Design review of a minibinder against an actinomycete Clp R domain-containing protein

The target is a Clp R domain-containing protein from Actinomycetes, and the sequence used here may be only one domain of it.

Target sequence: MGKVNVYLPNDLERAVRAAGLSISAICQAALQRELSALERLRSEGQAPYTPRLRAILDGAKADQARQGRDVTALDLAGAIARHGENLGARTLTALGIELPEPQPESAAAATDGHSRLAPDAVDVLTAAYKVAAEMRHQHLGTEHVVIALAAEDSPLHDVFSVLGISDRLVQQQVERLLDNPWTTDHAAPEDNTARLDRLDQEVQRIAAEIANLRATDA

The site combines a helix near the target's C-terminus, where hydrophobic side chains lie among charged ones, with neighbouring loops and helix ends. The binder is a three-helix minibinder of 63 residues.

Starting design: MSFFSSVKEMSDILENEIKNGEITKERIEYFRGAVASFYGDLEITSKDYKRYMKILDLLEKNI

At the start, binder helices 1 and 3 rest on the C-terminal helix around target Leu196, Leu199 and Val203, while helix 2 reaches target Thr50, Arg52, His139 and Leu178. Each trial mutates the best design so far, called the template. All structures and binding effects here are computed rather than measured, and may be mistaken.

Trial 1. Against the target, leucine 14 to glutamate and aspartate 48 to serine make for a worse predicted binder. In the template, Leu14 on helix 1 touches target Leu199, and Asp48 on helix 3 hydrogen-bonds to target Asn192. The variant cannot be placed reliably, so its contacts are unknown. A charge beside the target's leucine is a plausible cost, though either mutation could be responsible. Neither is kept.

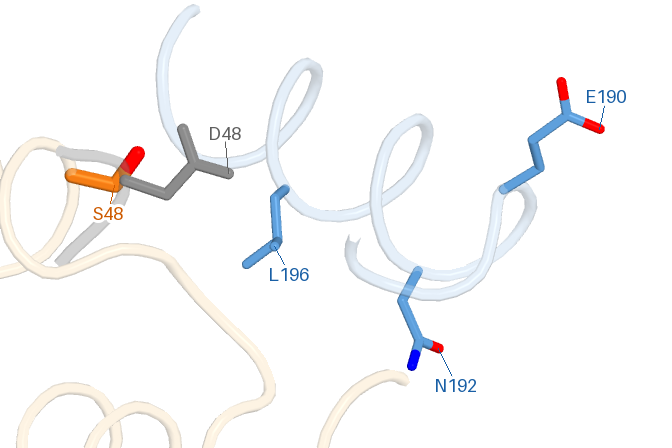
Aspartate 48 to serine near target Glu190, Asn192 and Leu196, with the old side chain gray, the new one orange and target residues blue. Each close-up shows one of several predicted models, with close polar atoms joined by dashes; only those that persist from model to model count as bonds in the text.

Trial 2. The thing to know about valine 7 to glutamate and phenylalanine 38 to leucine is that together they greatly strengthen the predicted interaction. Val7 on binder helix 1 only grazes target Asn192, whereas Glu7 rests against it and forms a salt bridge with target Arg195. Glutamate seems to suit this polar patch. Position 38 on helix 2 has no lasting target contact either way, but might alter the binder's internal packing. Binder Phe3 also gains contact with target Pro48 and His139. Both mutations enter the template.

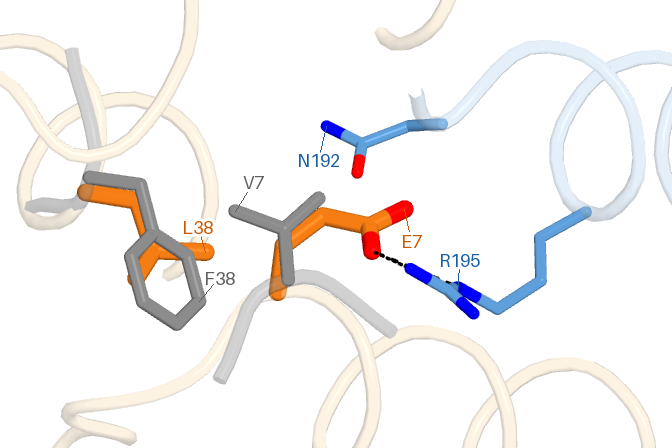
Valine 7 to glutamate and phenylalanine 38 to leucine, with target Asn192 and Arg195.

Trial 3. Carrying lysine 19 to asparagine and aspartate 41 to tyrosine, the binder is expected to attach far less firmly. Asp41, at the end of binder helix 2, hydrogen-bonds to target Thr50 and the backbone of target Arg52, while binder Lys19 lies against target Glu202. No dependable pose emerges for the variant. A bulky ring probably cannot replace a short carboxylate in that network, and the template stands.

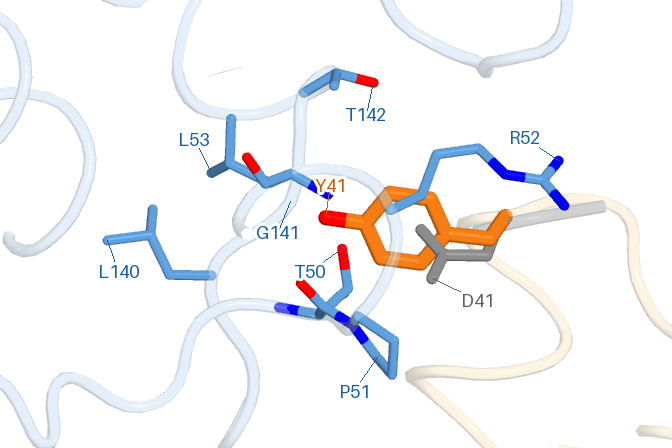
Aspartate 41 to tyrosine near target Thr50, Pro51 and Arg52, with the variant laid onto the template's pose.

Trial 4. Next to the template, the variant with serine 11 to threonine, isoleucine 18 to leucine, leucine 42 to glycine and isoleucine 55 to leucine is predicted to bind far worse. The three conservative helix mutations keep or add contacts along the target's C-terminal helix. In the binder loop after helix 2, Gly42 gives up leucine's packing against target Glu85, Asn86 and Arg90 for a backbone hydrogen bond to target His186. Lost packing and a looser loop may explain the drop, although the salt bridge from binder Glu7 also disappears. None is kept.

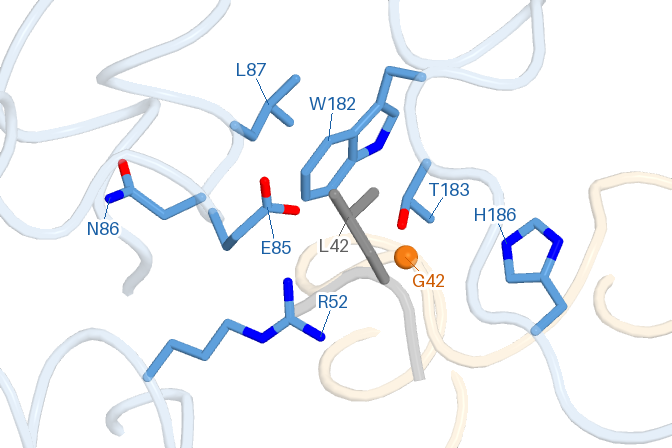
Leucine 42 to glycine among target Glu85, Asn86, Leu87 and His186.

Trial 5. If glutamate 15 to glutamine and tyrosine 52 to tryptophan are made, the binder is expected to bind far worse. Gln15 on helix 1 still touches target Leu199 but loses the salt bridge to target Arg198. Trp52 on helix 3 meets target Leu196 and Leu199, just as tyrosine does. Binder Ser11 and Lys19 lose their contacts, so the larger ring may be nudging helix 1 out of place. The template is unchanged.

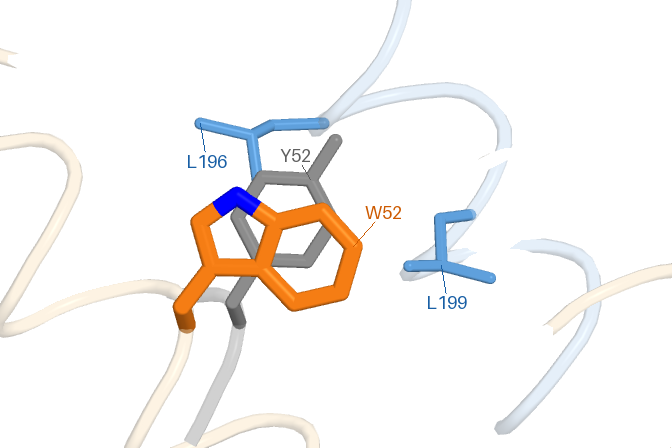
Tyrosine 52 to tryptophan against target Leu196 and Leu199.

Trial 6. Against the target, alanine 36 to valine and arginine 51 to leucine make for a much worse predicted binder. Leu51 on helix 3 keeps arginine's contact with target Leu196 but cannot form its salt bridges to target Asp197 and Asp200, a likely cost beside so acidic a patch. Val36 on helix 2 reaches target His137 as well as His139, while binder Lys8, Leu14 and Glu15 lose interactions. Both mutations are dropped.

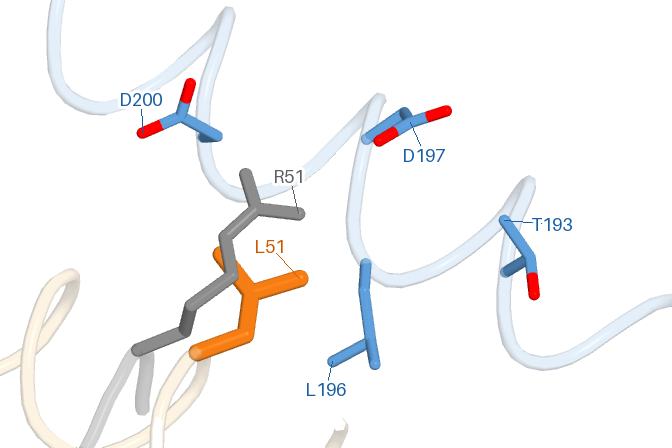
Arginine 51 to leucine beside target Leu196, Asp197 and Asp200.

Trial 7. The thing to know about methionine 1 to phenylalanine, serine 37 to aspartate, tyrosine 39 to glutamate and glutamate 43 to tyrosine is that they sharply weaken the modelled interaction. On binder helix 2, Asp37 gains hydrogen bonds to target Thr50 and Arg52, but Glu39 loses tyrosine's bond to the backbone of target Leu178, presumably because a carboxylate has no hydrogen to donate. In the following loop, Tyr43 forfeits the salt bridge to target Arg52. The whole binder shifts, its Phe1 finds no stable partner, and its Phe3 and Ser5 lose their packing. The template stands.

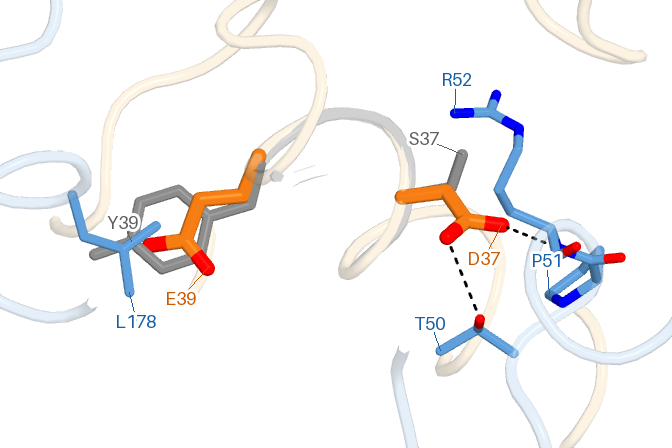
Serine 37 to aspartate and tyrosine 39 to glutamate near target Thr50, Arg52 and Leu178, with the old binder laid onto the new pose.

Trial 8. Carrying lysine 8 to tryptophan and leucine 42 to alanine, the binder is predicted to attach much less firmly. Trp8 on helix 1 lies against target Arg195 as lysine does, though binder Ser11 loses that contact. Ala42 only brushes the target where leucine sits against target Glu85, Asn86 and Arg90. With trial 4, this suggests that position 42 needs bulk, although neither trial isolates it. Neither mutation is kept.

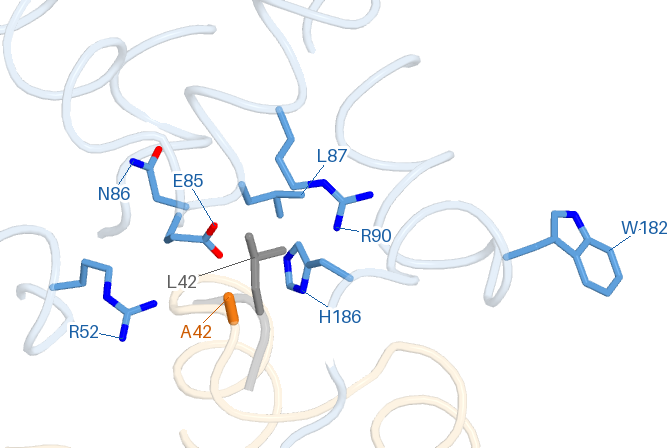
Leucine 42 to alanine among target Arg52, Glu85, Asn86 and Arg90.

Trial 9. Next to the template, the variant with phenylalanine 3 to tyrosine, tyrosine 39 to arginine and serine 46 to asparagine is predicted to bind better. Where binder Tyr39 hydrogen-bonds only to the backbone of target Leu178, Arg39 also reaches that of target Leu177, Asn180 and Thr183. A target helix ends here, and the exposed carbonyls at such ends suit a positively charged donor. Asn46 on helix 3 trades contact with target Pro181 for a hydrogen bond to the backbone of target Asp179, while binder Tyr3 keeps phenylalanine's contacts. All three are carried forward.

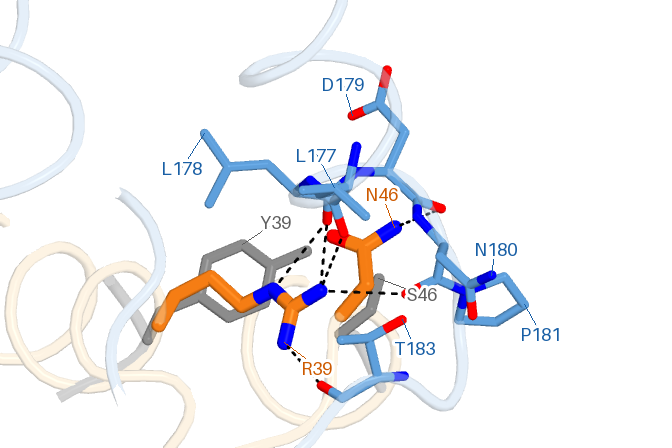
Tyrosine 39 to arginine and serine 46 to asparagine along target Leu177 to Pro181 and Thr183.

Trial 10. If phenylalanine 4 to tyrosine, lysine 8 to glutamine and aspartate 41 to glutamine are made, predicted binding becomes far worse. Contacts at binder positions 4 and 8 hardly change. Binder Gln41 keeps the backbone-mediated bonds with target Arg52 but loses the hydrogen bond to target Thr50. Aspartate's short reach and negative charge probably both matter here. The template stays.

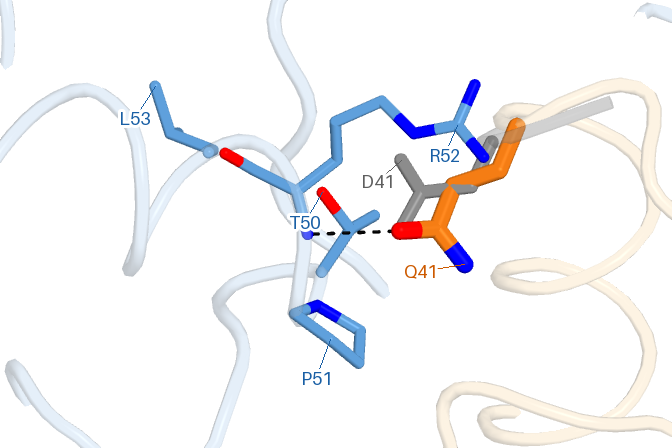
Aspartate 41 to glutamine beside target Thr50 to Leu53.

Trial 11. Against the target, glutamate 15 to serine, aspartate 41 to threonine, lysine 47 to arginine and leucine 59 to lysine make for a far worse predicted binder. The pose is too uncertain to yield contacts. Binder Lys47 scarcely meets the target in the template, so likelier causes include the loss of binder Asp41 and a new charge where Leu59 on helix 3 covers target Val203. None is kept.

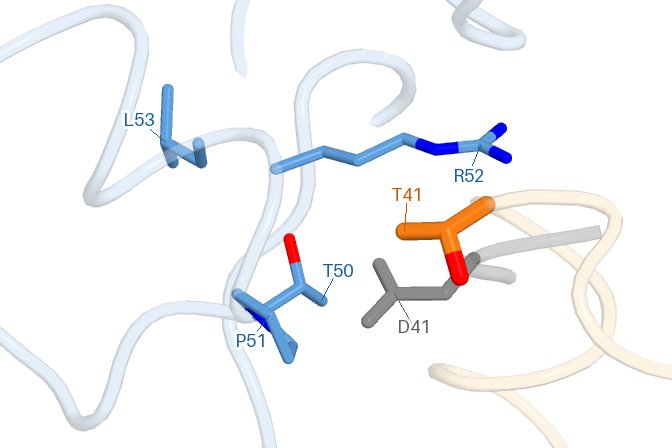
Aspartate 41 to threonine beside target Thr50 to Leu53.

Trial 12. The thing to know about glutamate 43 to leucine, asparagine 46 to leucine and aspartate 48 to asparagine is that they leave the predicted interaction about the same. The new side chains still touch target Arg52, Asp179 and Leu196 respectively, but the polar bonds at these positions are gone. Meanwhile, target Arg195 switches its salt bridge from binder Glu7 to Asp12. The lost bonds appear dispensable or compensated, perhaps because water competes for them. The template is retained.

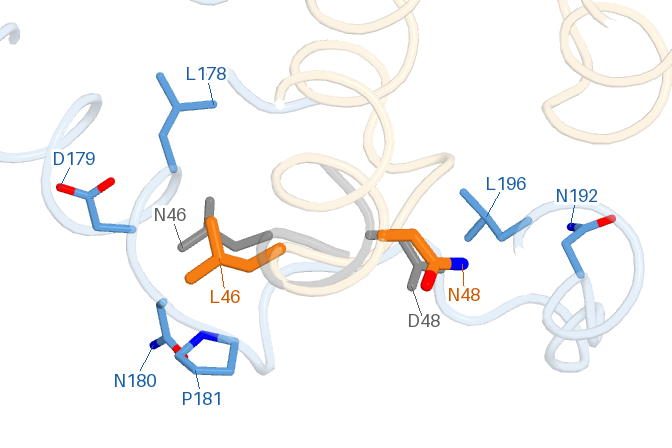
Asparagine 46 to leucine and aspartate 48 to asparagine near target Asp179, Pro181, Asn192 and Leu196.

Trial 13. Carrying serine 2 to arginine, glutamate 15 to leucine, leucine 58 to serine and asparagine 62 to leucine, the binder is expected to attach more firmly. Leu15 on helix 1 exchanges a salt bridge for packing across target Arg198, Leu199 and Glu202. Leu62 on helix 3 adds target Ile206 to its contacts with Ala207 and Ile210. This broader nonpolar coverage may outweigh binder Ser58's fainter contact with target Val203. Binder Arg2 settles against target Arg54 despite their like charges, and the binder's backbone gains hydrogen bonds to target Arg54 and Gln138. All four enter the template.

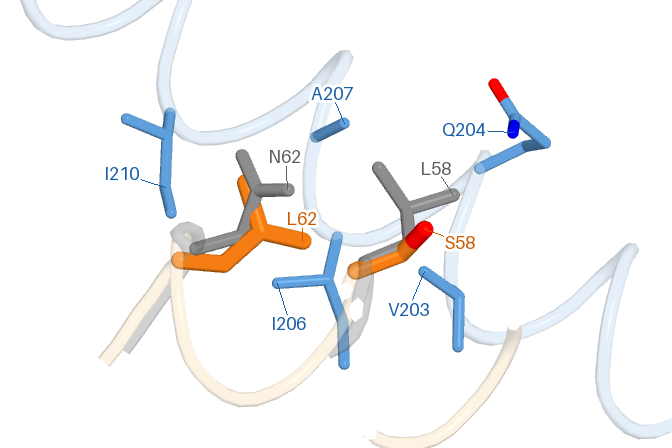
Asparagine 62 to leucine and leucine 58 to serine along target Val203, Ile206, Ala207 and Ile210.

Trial 14. Next to the template, the variant with lysine 19 to leucine and tyrosine 52 to arginine is predicted to bind far worse. Leu19 on helix 1 keeps the contact with target Glu202. The new arginine on helix 3 touches target Leu196 but no longer Leu199, and a charged group is probably a poor substitute for a ring over these leucines. Binder Met1 also loses its backbone hydrogen bonds. Both mutations are dropped.

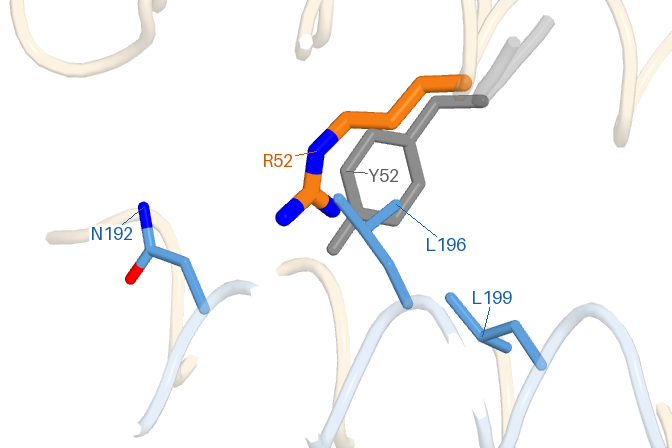
Tyrosine 52 to arginine near target Asn192, Leu196 and Leu199.

Trial 15. If aspartate 12 to glutamate, alanine 36 to isoleucine and arginine 39 to lysine are made, the binder is expected to bind far worse. Binder Lys39 keeps the charge but bonds only to the backbone of target Leu178, suggesting that arginine's broad, flat head is what sustains the network. Binder Ile36 adds contact with target His137, as valine does in trial 6, so crowding there may contribute. Glu12 on helix 1 makes no lasting contact. The template stands.

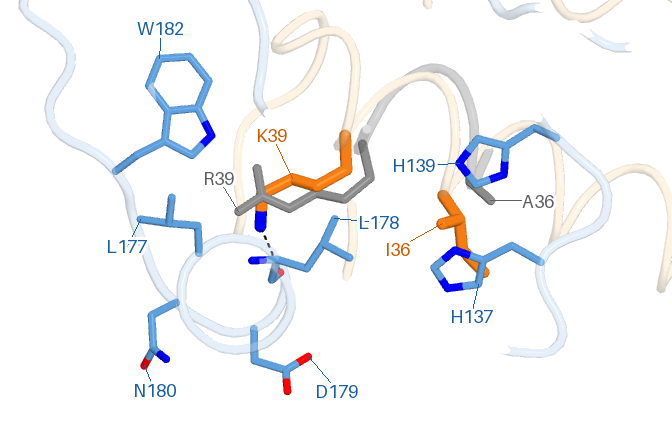
Arginine 39 to lysine and alanine 36 to isoleucine near target His137, His139 and Leu177 to Asn180.

Trial 16. Against the target, glycine 40 to methionine, glutamate 43 to aspartate and aspartate 48 to glutamine make for a worse predicted binder. Met40 on helix 2 presses on target His139, Glu143 and Leu178, which glycine only skims, and binder Gln48 adds a hydrogen bond to target Glu190. However, binder Asp43 no longer reaches target His186, and binder Arg39 loses its bonds to target Leu177 and Asn180. The added bulk may be displacing that arginine. None is kept.

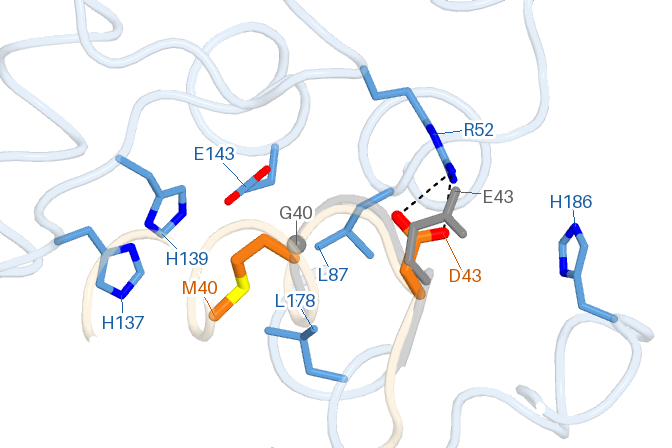
Glycine 40 to methionine and glutamate 43 to aspartate among target Arg52, His139, Glu143, Leu178 and His186.

The best design is the template from trial 13, which also carries the mutations of trials 2 and 9. It is predicted to bind far better than the starting design, and its interface is modelled with confidence.

Final design: MRYFSSEKEMSDILLNEIKNGEITKERIEYFRGAVASLRGDLEITNKDYKRYMKILDSLEKLI

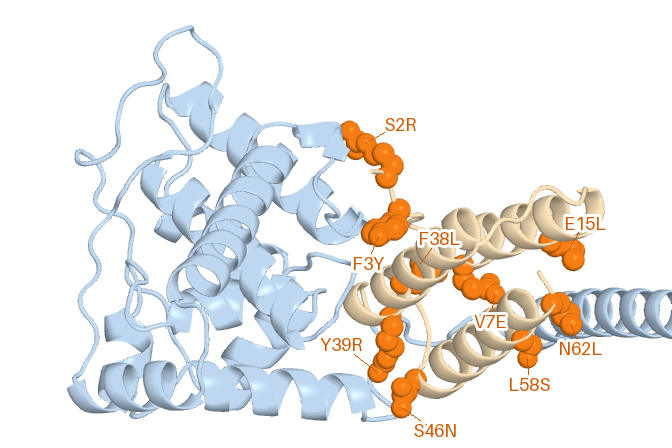
The final complex, with the target pale blue, the binder pale orange and side chains that differ from the start as orange spheres.

Because every trial combines mutations, preferences at single positions are inferences. Along the target's C-terminal helix, from Leu196 to Ile210, the predictions favor nonpolar coverage by binder Leu14, Leu15, Tyr52, Ile55, Leu59 and Leu62. They favor complementary charges at its edges, with binder Glu7 near target Arg195 and binder Arg51 near target Asp197 and Asp200. At the loops and helix ends, they favor binder Asp41 against target Thr50 and Arg52, binder Arg39 against the backbone around target Leu178, and a leucine-sized side chain at binder position 42. Binder positions 43, 46 and 48 tolerate some change. The predictions argue against new charges at binder positions 14, 52 and 59, extra bulk at 36, 40 and 52, a smaller side chain at 42, and replacing either Arg39 or Asp41.